Interviewer: The target is a DUF4377 domain-containing protein from Tenacibaculum, possibly just one domain: MGTMIYTKISSLFTRTISKKPKKEKLITIASKRIVNNINSLKKGILIKEKSFNDWTLYNRDIKGFIYEDGYEYELIVSENDIEKTFSLVRVLTKTKKLSENLPC

The starting nanobody is: DVQLVESGGGVVQPGGSLRLSCVASGYTISTSFMGWYRQAPGKEREKVAHIFIKGKTEYADSAKGRFTISRDESKNTVYLQMNSLRPEDTAAYYCRALNLVLLGDYWGQGTLVTVSS

The two are predicted to dock like this:
Amino acid sequence: MGTMIYTKISSLFTRTISKKPKKEKLITIASKRIVNNINSLKKGILIKEKSFNDWTLYNRDIKGFIYEDGYEYELIVSENDIEKTFSLVRVLTKTKKLSENLPC
Amino acid sequence: DVQLVESGGGVVQPGGSLRLSCVASGYTISTSFMGWYRQAPGKEREKVAHIFIKGKTEYADSAKGRFTISRDESKNTVYLQMNSLRPEDTAAYYCRALNLVLLGDYWGQGTLVTVSS
Repeated sequence: MGTMIYTKISSLFTRTISKKPKKEKLITIASKRIVNNINSLKKGILIKEKSFNDWTLYNRDIKGFIYEDGYEYELIVSENDIEKTFSLVRVLTKTKKLSENLPC
Repeated sequence: DVQLVESGGGVVQPGGSLRLSCVASGYTISTSFMGWYRQAPGKEREKVAHIFIKGKTEYADSAKGRFTISRDESKNTVYLQMNSLRPEDTAAYYCRALNLVLLGDYWGQGTLVTVSS
């Protein structure tokens, strides 16, 4: 339900105009991942966002981010609007600690 | 297939009590971190209570002293006992399970709680 915008483009050399600003957001990455122990091949990252103050499962990679167990991170990420995945913009903090209230 | 079904919501007067139930199917709750969340009209969804796999409980400040989360593994059910209800507790209440074996984060459809005279 966005605002309807009338834009007329009559160009022989069309260039796709990206009007979506990159949405960067702060997320917290938990110091432990959830591991499927039967085959040990999938690892779920736990993320906390400002809009929901609780750990949520992010069962995908964050592009450009190399996770290290034992550290809680604060990251600036950008979100891919199509795939709904995150790419690393910048690591703000990397703190050696056990994150609180982990589901395990 | 994993399913969470909440029940026990309803209309109650201020100061009253309700007990919500969340019946899980498709897995056992002993391998899940479970919790209750709520969303009032026009507000963001918020934590109410958690119960960890080993049984430790945690509550939002708004729920401490009034609400109790518990579970019955024989019935594969998690409960939320809500006492001393207030109008600001009016919300849809959702059960959540984060299952460590399935690596799944599951939500129920919700049960409505209305606190009004």

Where do they meet?

Designer: Every structure and outcome here is predicted, with no binding measurements involved. Numbering is sequential along each chain. The binder's CDR3 loop covers target Ile34, Asn36 and Leu57, all three CDRs meet target Pro103, and the framework rests against target Phe52. Binder Tyr37, His50 and Arg96 surround target Asp54.

Interviewer: Is binding lost with E58L/D105I?

Designer: No, predicted binding is preserved, and the start remains the incumbent. In CDR2, Leu58 packs against target Asn101, which glutamate only grazes. In CDR3, Ile105 exchanges a hydrogen bond to target Leu57's backbone for packing against target Thr56 and Leu57, perhaps an even trade.

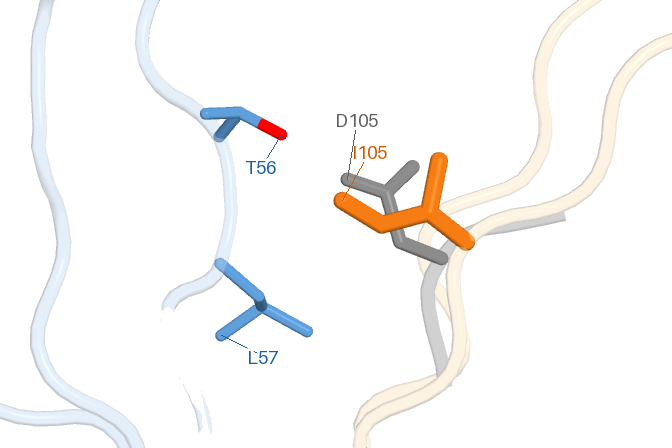
D105I beside target Thr56 and Leu57, with the old side chain gray, the new one orange and target residues blue. Each close-up shows one of several predicted models, with close polar atoms joined by dashes; the text counts only contacts that most of the models share.

Interviewer: If the incumbent acquires L100Q/G104L, which way does binding move?

Designer: Probably nowhere, by prediction, so neither CDR3 mutation is kept. Gln100 retains leucine's contact with target Ile34 and adds a hydrogen bond to target Val35's backbone, with no evident net benefit. Binder position 104 still only brushes target Leu57.

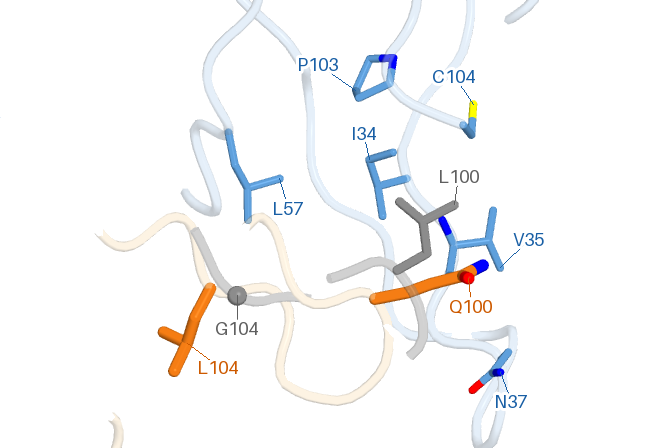
L100Q/G104L near target Ile34, Val35 and Leu57.

Interviewer: Does F33W/F52Y gain or lose affinity?

Designer: It gains predicted affinity and becomes the incumbent. Trp33 in CDR1 and Tyr52 in CDR2 both stay against target Pro103, and the tyrosine also reaches target Cys104. Aromatic faces suit proline rings, so broader coverage may help, though neither mutation can be credited alone.

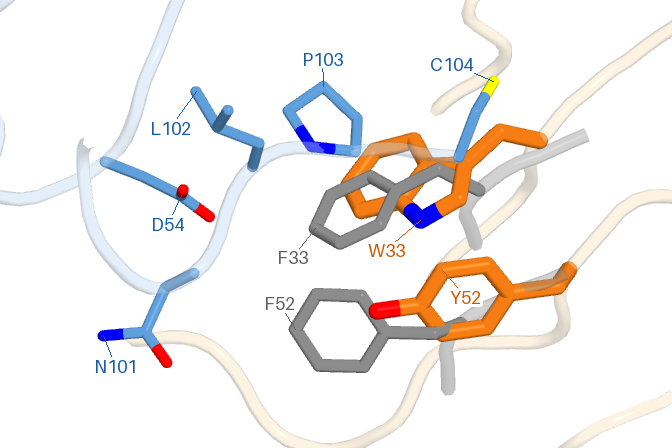
F33W/F52Y around target Pro103 and Cys104.

Interviewer: Is binding lost with G104Q/D105S?

Designer: Yes, predicted binding falls sharply, and the variant cannot be placed reliably. The incumbent's Asp105 touches target Leu57 and hydrogen-bonds to its backbone, while Gly104 skims it. Serine may be too short, or the loop may resist glutamine, although it tolerates leucine there in the earlier variant.

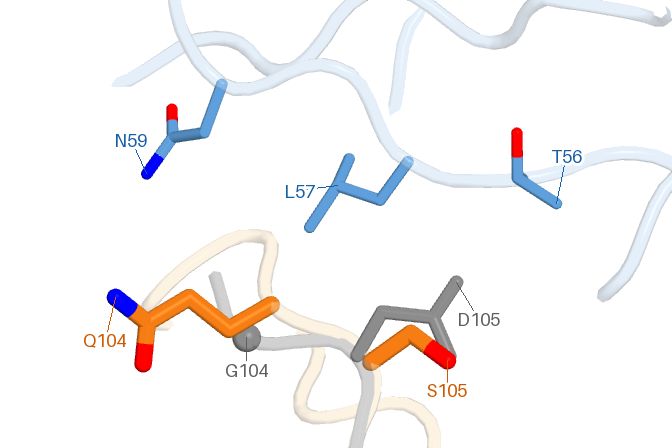
G104Q/D105S laid onto the incumbent's pose, near target Thr56, Leu57 and Asn59.

Interviewer: Which direction would R96Y/L103V take binding?

Designer: Downward, the prediction says, with no dependable bound structure. In CDR3, Arg96 forms a salt bridge with target Asp54 and a hydrogen bond to target Trp55's backbone, while Leu103 nestles among target Ile34, Asn36, Lys42 and Lys43. Tyrosine lacks the charge and valine the reach; either could matter.

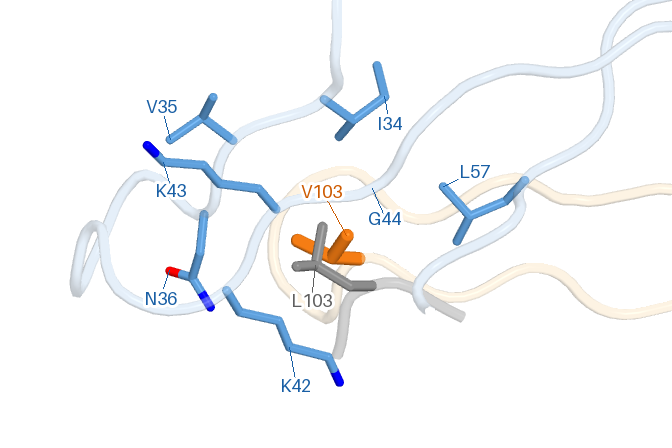
L103V among target Ile34, Asn36, Lys42 and Lys43.

Interviewer: Does L98V gain or lose affinity?

Designer: It loses predicted affinity. Leu98 in CDR3 lies against target Pro103, which the shorter valine may struggle to reach, though the variant's placement is too uncertain to tell.

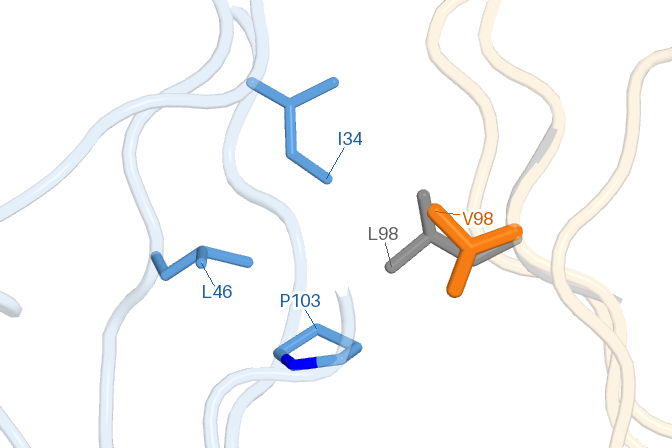
L98V near target Ile34, Leu46 and Pro103.

Interviewer: Is binding lost with L100F?

Designer: No, predicted binding improves, and Phe100 joins the incumbent. It keeps leucine's contact with target Ile34 and adds target Cys104, which binder Tyr52 gives up. The larger ring plausibly bridges these two nonpolar spots.

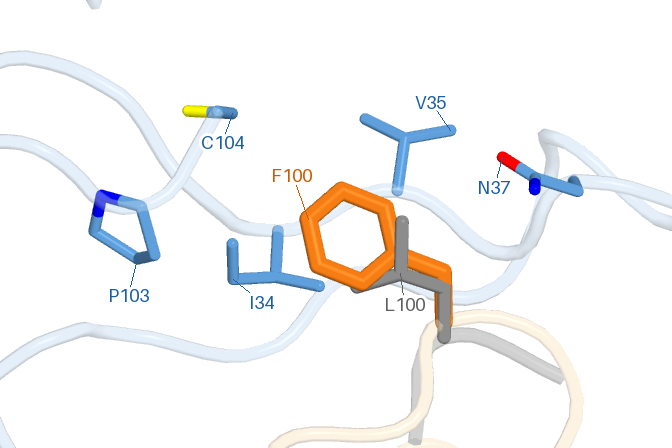
L100F beside target Ile34, Pro103 and Cys104.

Interviewer: Suppose the incumbent acquires Y52D. Where does binding go?

Designer: It is expected to stay flat, so Tyr52 remains. Tyrosine contacts target Pro103 and hydrogen-bonds to target Leu102's backbone, whereas aspartate finds no lasting partner. Meanwhile, target Asp54 swaps a hydrogen bond with binder His50 for a salt bridge with binder Lys47, which may compensate.

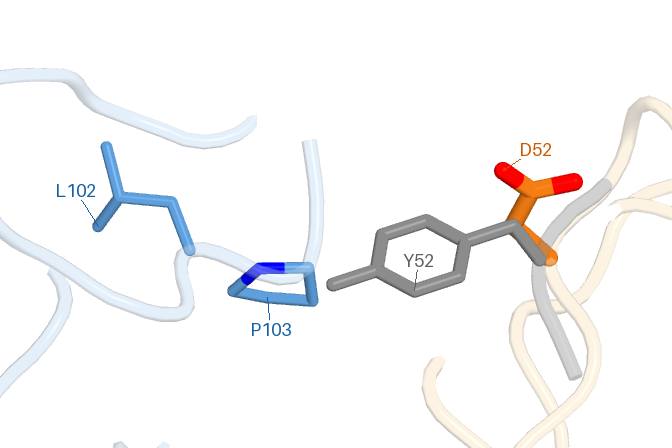
Y52D beside target Leu102 and Pro103.

Interviewer: Does Y52N/F100L gain or lose affinity?

Designer: It loses a great deal of predicted affinity. Binder Asn52 drops the hydrogen bond and hardly reaches target Pro103, while Leu100 keeps target Ile34 but releases Cys104. Since aspartate is tolerated at 52, removing Phe100 is the likelier cause, though the two losses may compound.

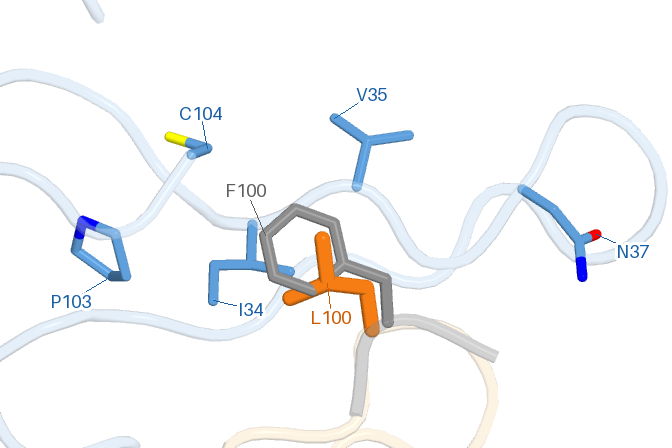
F100L near target Ile34, Pro103 and Cys104.

Interviewer: Is binding lost with F100L/L103F?

Designer: Yes, modelled binding declines steeply. Binder Leu100 leaves target Ile34 and Cys104 for Asn37. Binder Phe103 spreads onto more of the target, including Val35 and Gly44, but the backbone hydrogen bond to target Asn59 disappears, as does binder His50's bond to target Asp54. Wider contact need not mean better fit.

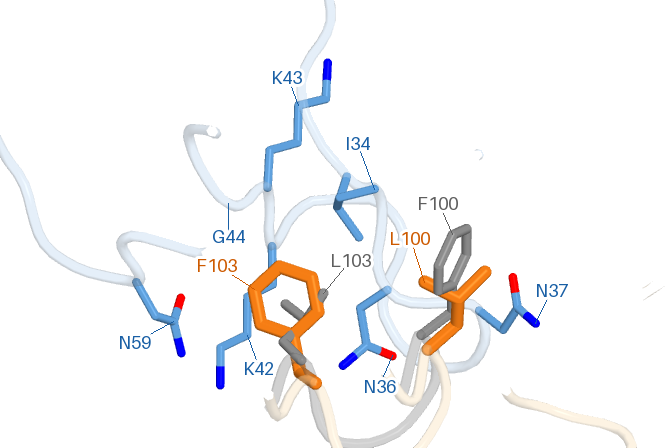
F100L/L103F among target Ile34, Asn37, Gly44 and Asn59.

Interviewer: Which way would Y52W/L98M move binding?

Designer: Upward, by prediction, and both mutations carry forward. Binder Trp52 keeps tyrosine's contacts and adds a hydrogen bond to target Pro103's backbone. Leu98 touches target Ile34 and Pro103; Met98 also reaches target Leu46, Thr56 and Leu57. Flexible methionine may fill this largely hydrophobic patch better, but either mutation could supply the gain.

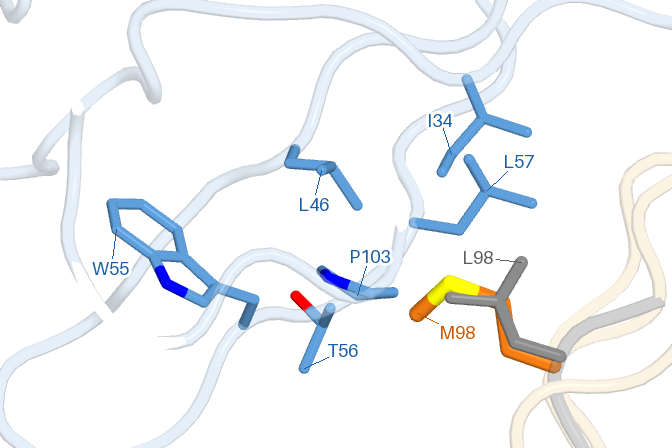
L98M among target Ile34, Leu46, Thr56, Leu57 and Pro103.

Interviewer: Does W33V/M98L gain or lose affinity?

Designer: It loses heavily in the prediction, and no trustworthy arrangement emerges. Valine removes an aromatic face from target Pro103, and leucine presumably surrenders methionine's reach toward target Leu46, Thr56 and Leu57.

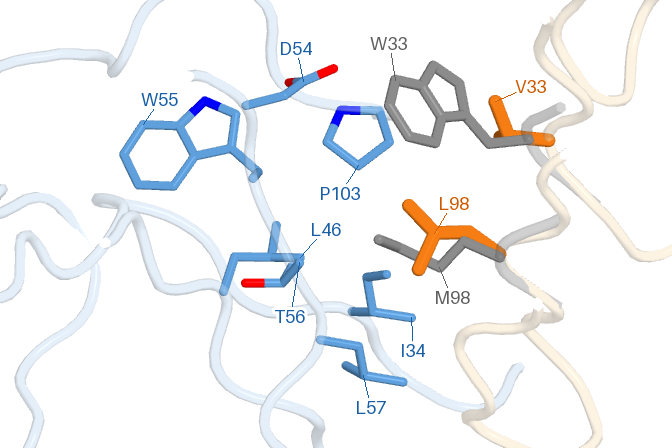
W33V/M98L near target Leu46, Thr56, Leu57 and Pro103.

Interviewer: Is binding lost with L103P?

Designer: Yes, computed binding drops greatly, leaving the new contacts unclear. Binder Leu103 combines side-chain packing around target Ile34 and Lys42 with a backbone hydrogen bond to target Asn59. Proline restricts the backbone and lacks an amide hydrogen, so it could disrupt both.

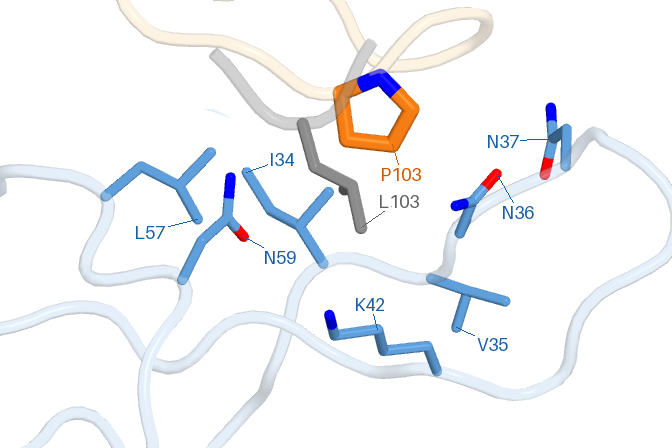
L103P near target Ile34, Asn36, Lys42 and Asn59.

Interviewer: If the incumbent acquires W33F/M98L, where does binding move?

Designer: Downward, most likely, in the prediction. Binder Phe33 still meets target Pro103, but Leu98 holds only target Ile34 and Pro103. The decline is milder than with W33V/M98L, which differs only at 33, suggesting that an aromatic ring matters there.

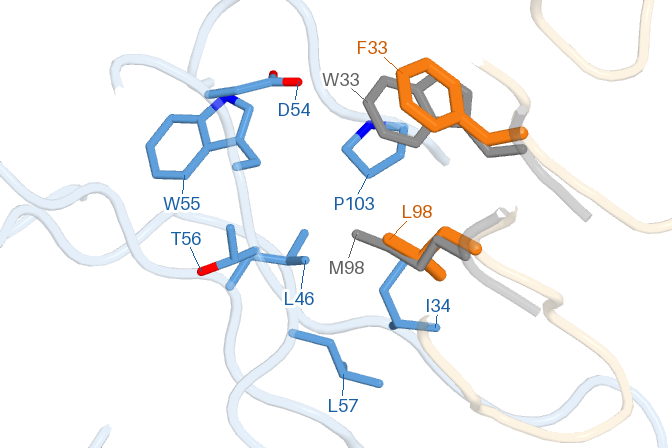
W33F/M98L near target Ile34, Leu46, Leu57 and Pro103.

Interviewer: Does F100A gain or lose affinity?

Designer: It loses predicted affinity by a wide margin. Binder Phe100 spans target Ile34, Pro103 and Cys104, while alanine merely skims the target loop from Ile34 to Asn37. A methyl group seems far too small to bridge that space.

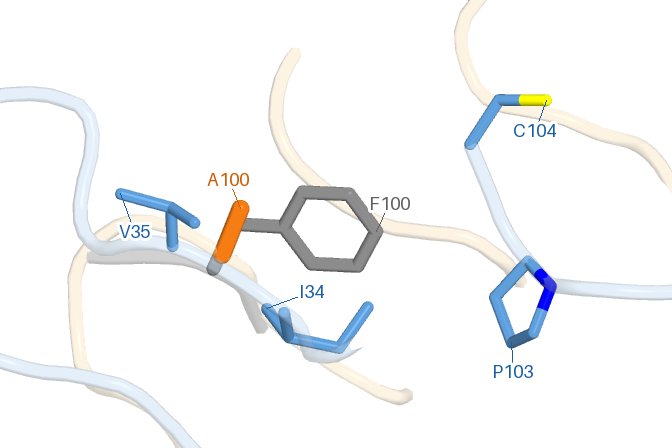
F100A beside target Ile34, Val35, Pro103 and Cys104.

Interviewer: Is binding lost with V101R/G104S?

Designer: Yes, predicted binding declines. In CDR3, Arg101 keeps valine's backbone hydrogen bond to target Asn36 and adds contact with target Ile38. Ser104, like glycine, scarcely meets target Leu57. These contacts don't explain the decline, though binder Trp52 also stops packing against target Pro103.

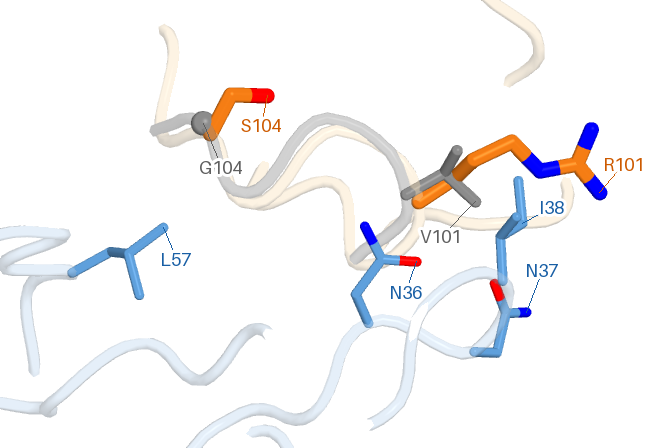
V101R/G104S near target Asn36, Ile38 and Leu57.

Interviewer: Which direction would L103G/D105E take binding?

Designer: Far downward, by prediction, with no convincing placement. Glycine removes the side chain that lies among target Ile34, Asn36, Lys42 and Lys43, and the longer glutamate may misplace aspartate's hydrogen bond to target Leu57. Their shares cannot be separated.

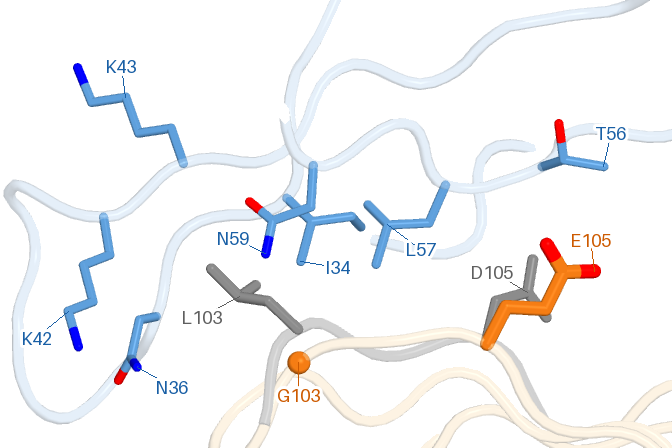
L103G/D105E laid onto the incumbent's pose, near target Ile34, Lys42, Leu57 and Asn59.

Interviewer: Which design comes out best overall?

Designer: The one carrying F33W/F52W/L98M/L100F. Its predicted binding is far better than the start's, with moderate confidence in the modelled interface. Its sequence is: DVQLVESGGGVVQPGGSLRLSCVASGYTISTSWMGWYRQAPGKEREKVAHIWIKGKTEYADSAKGRFTISRDESKNTVYLQMNSLRPEDTAAYYCRAMNFVLLGDYWGQGTLVTVSS

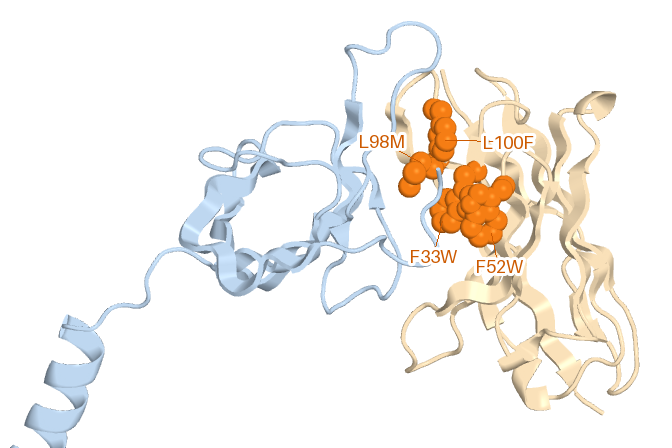
The final complex, with the target pale blue, the binder pale orange and side chains that differ from the start as orange spheres.

Interviewer: What does this target want from a binder?

Designer: The predictions favor aromatic rings around target Pro103. The clearest case is binder Phe100, which also links target Ile34 and Cys104. Tryptophans at 33 and 52 and a long, flexible methionine at 98 are favored too, although their gains come in paired mutations and position 52 tolerates aspartate.

They also favor keeping binder Leu103, with its backbone bond to target Asn59, and probably Arg96 opposite target Asp54 and Asp105 beside target Leu57. Framework Tyr37 and Trp107 cover target Phe52, though neither is varied.

They disfavor valine at binder positions 33 or 98, alanine at 100 and proline at 103, and extra contacts alone do not guarantee better predicted binding.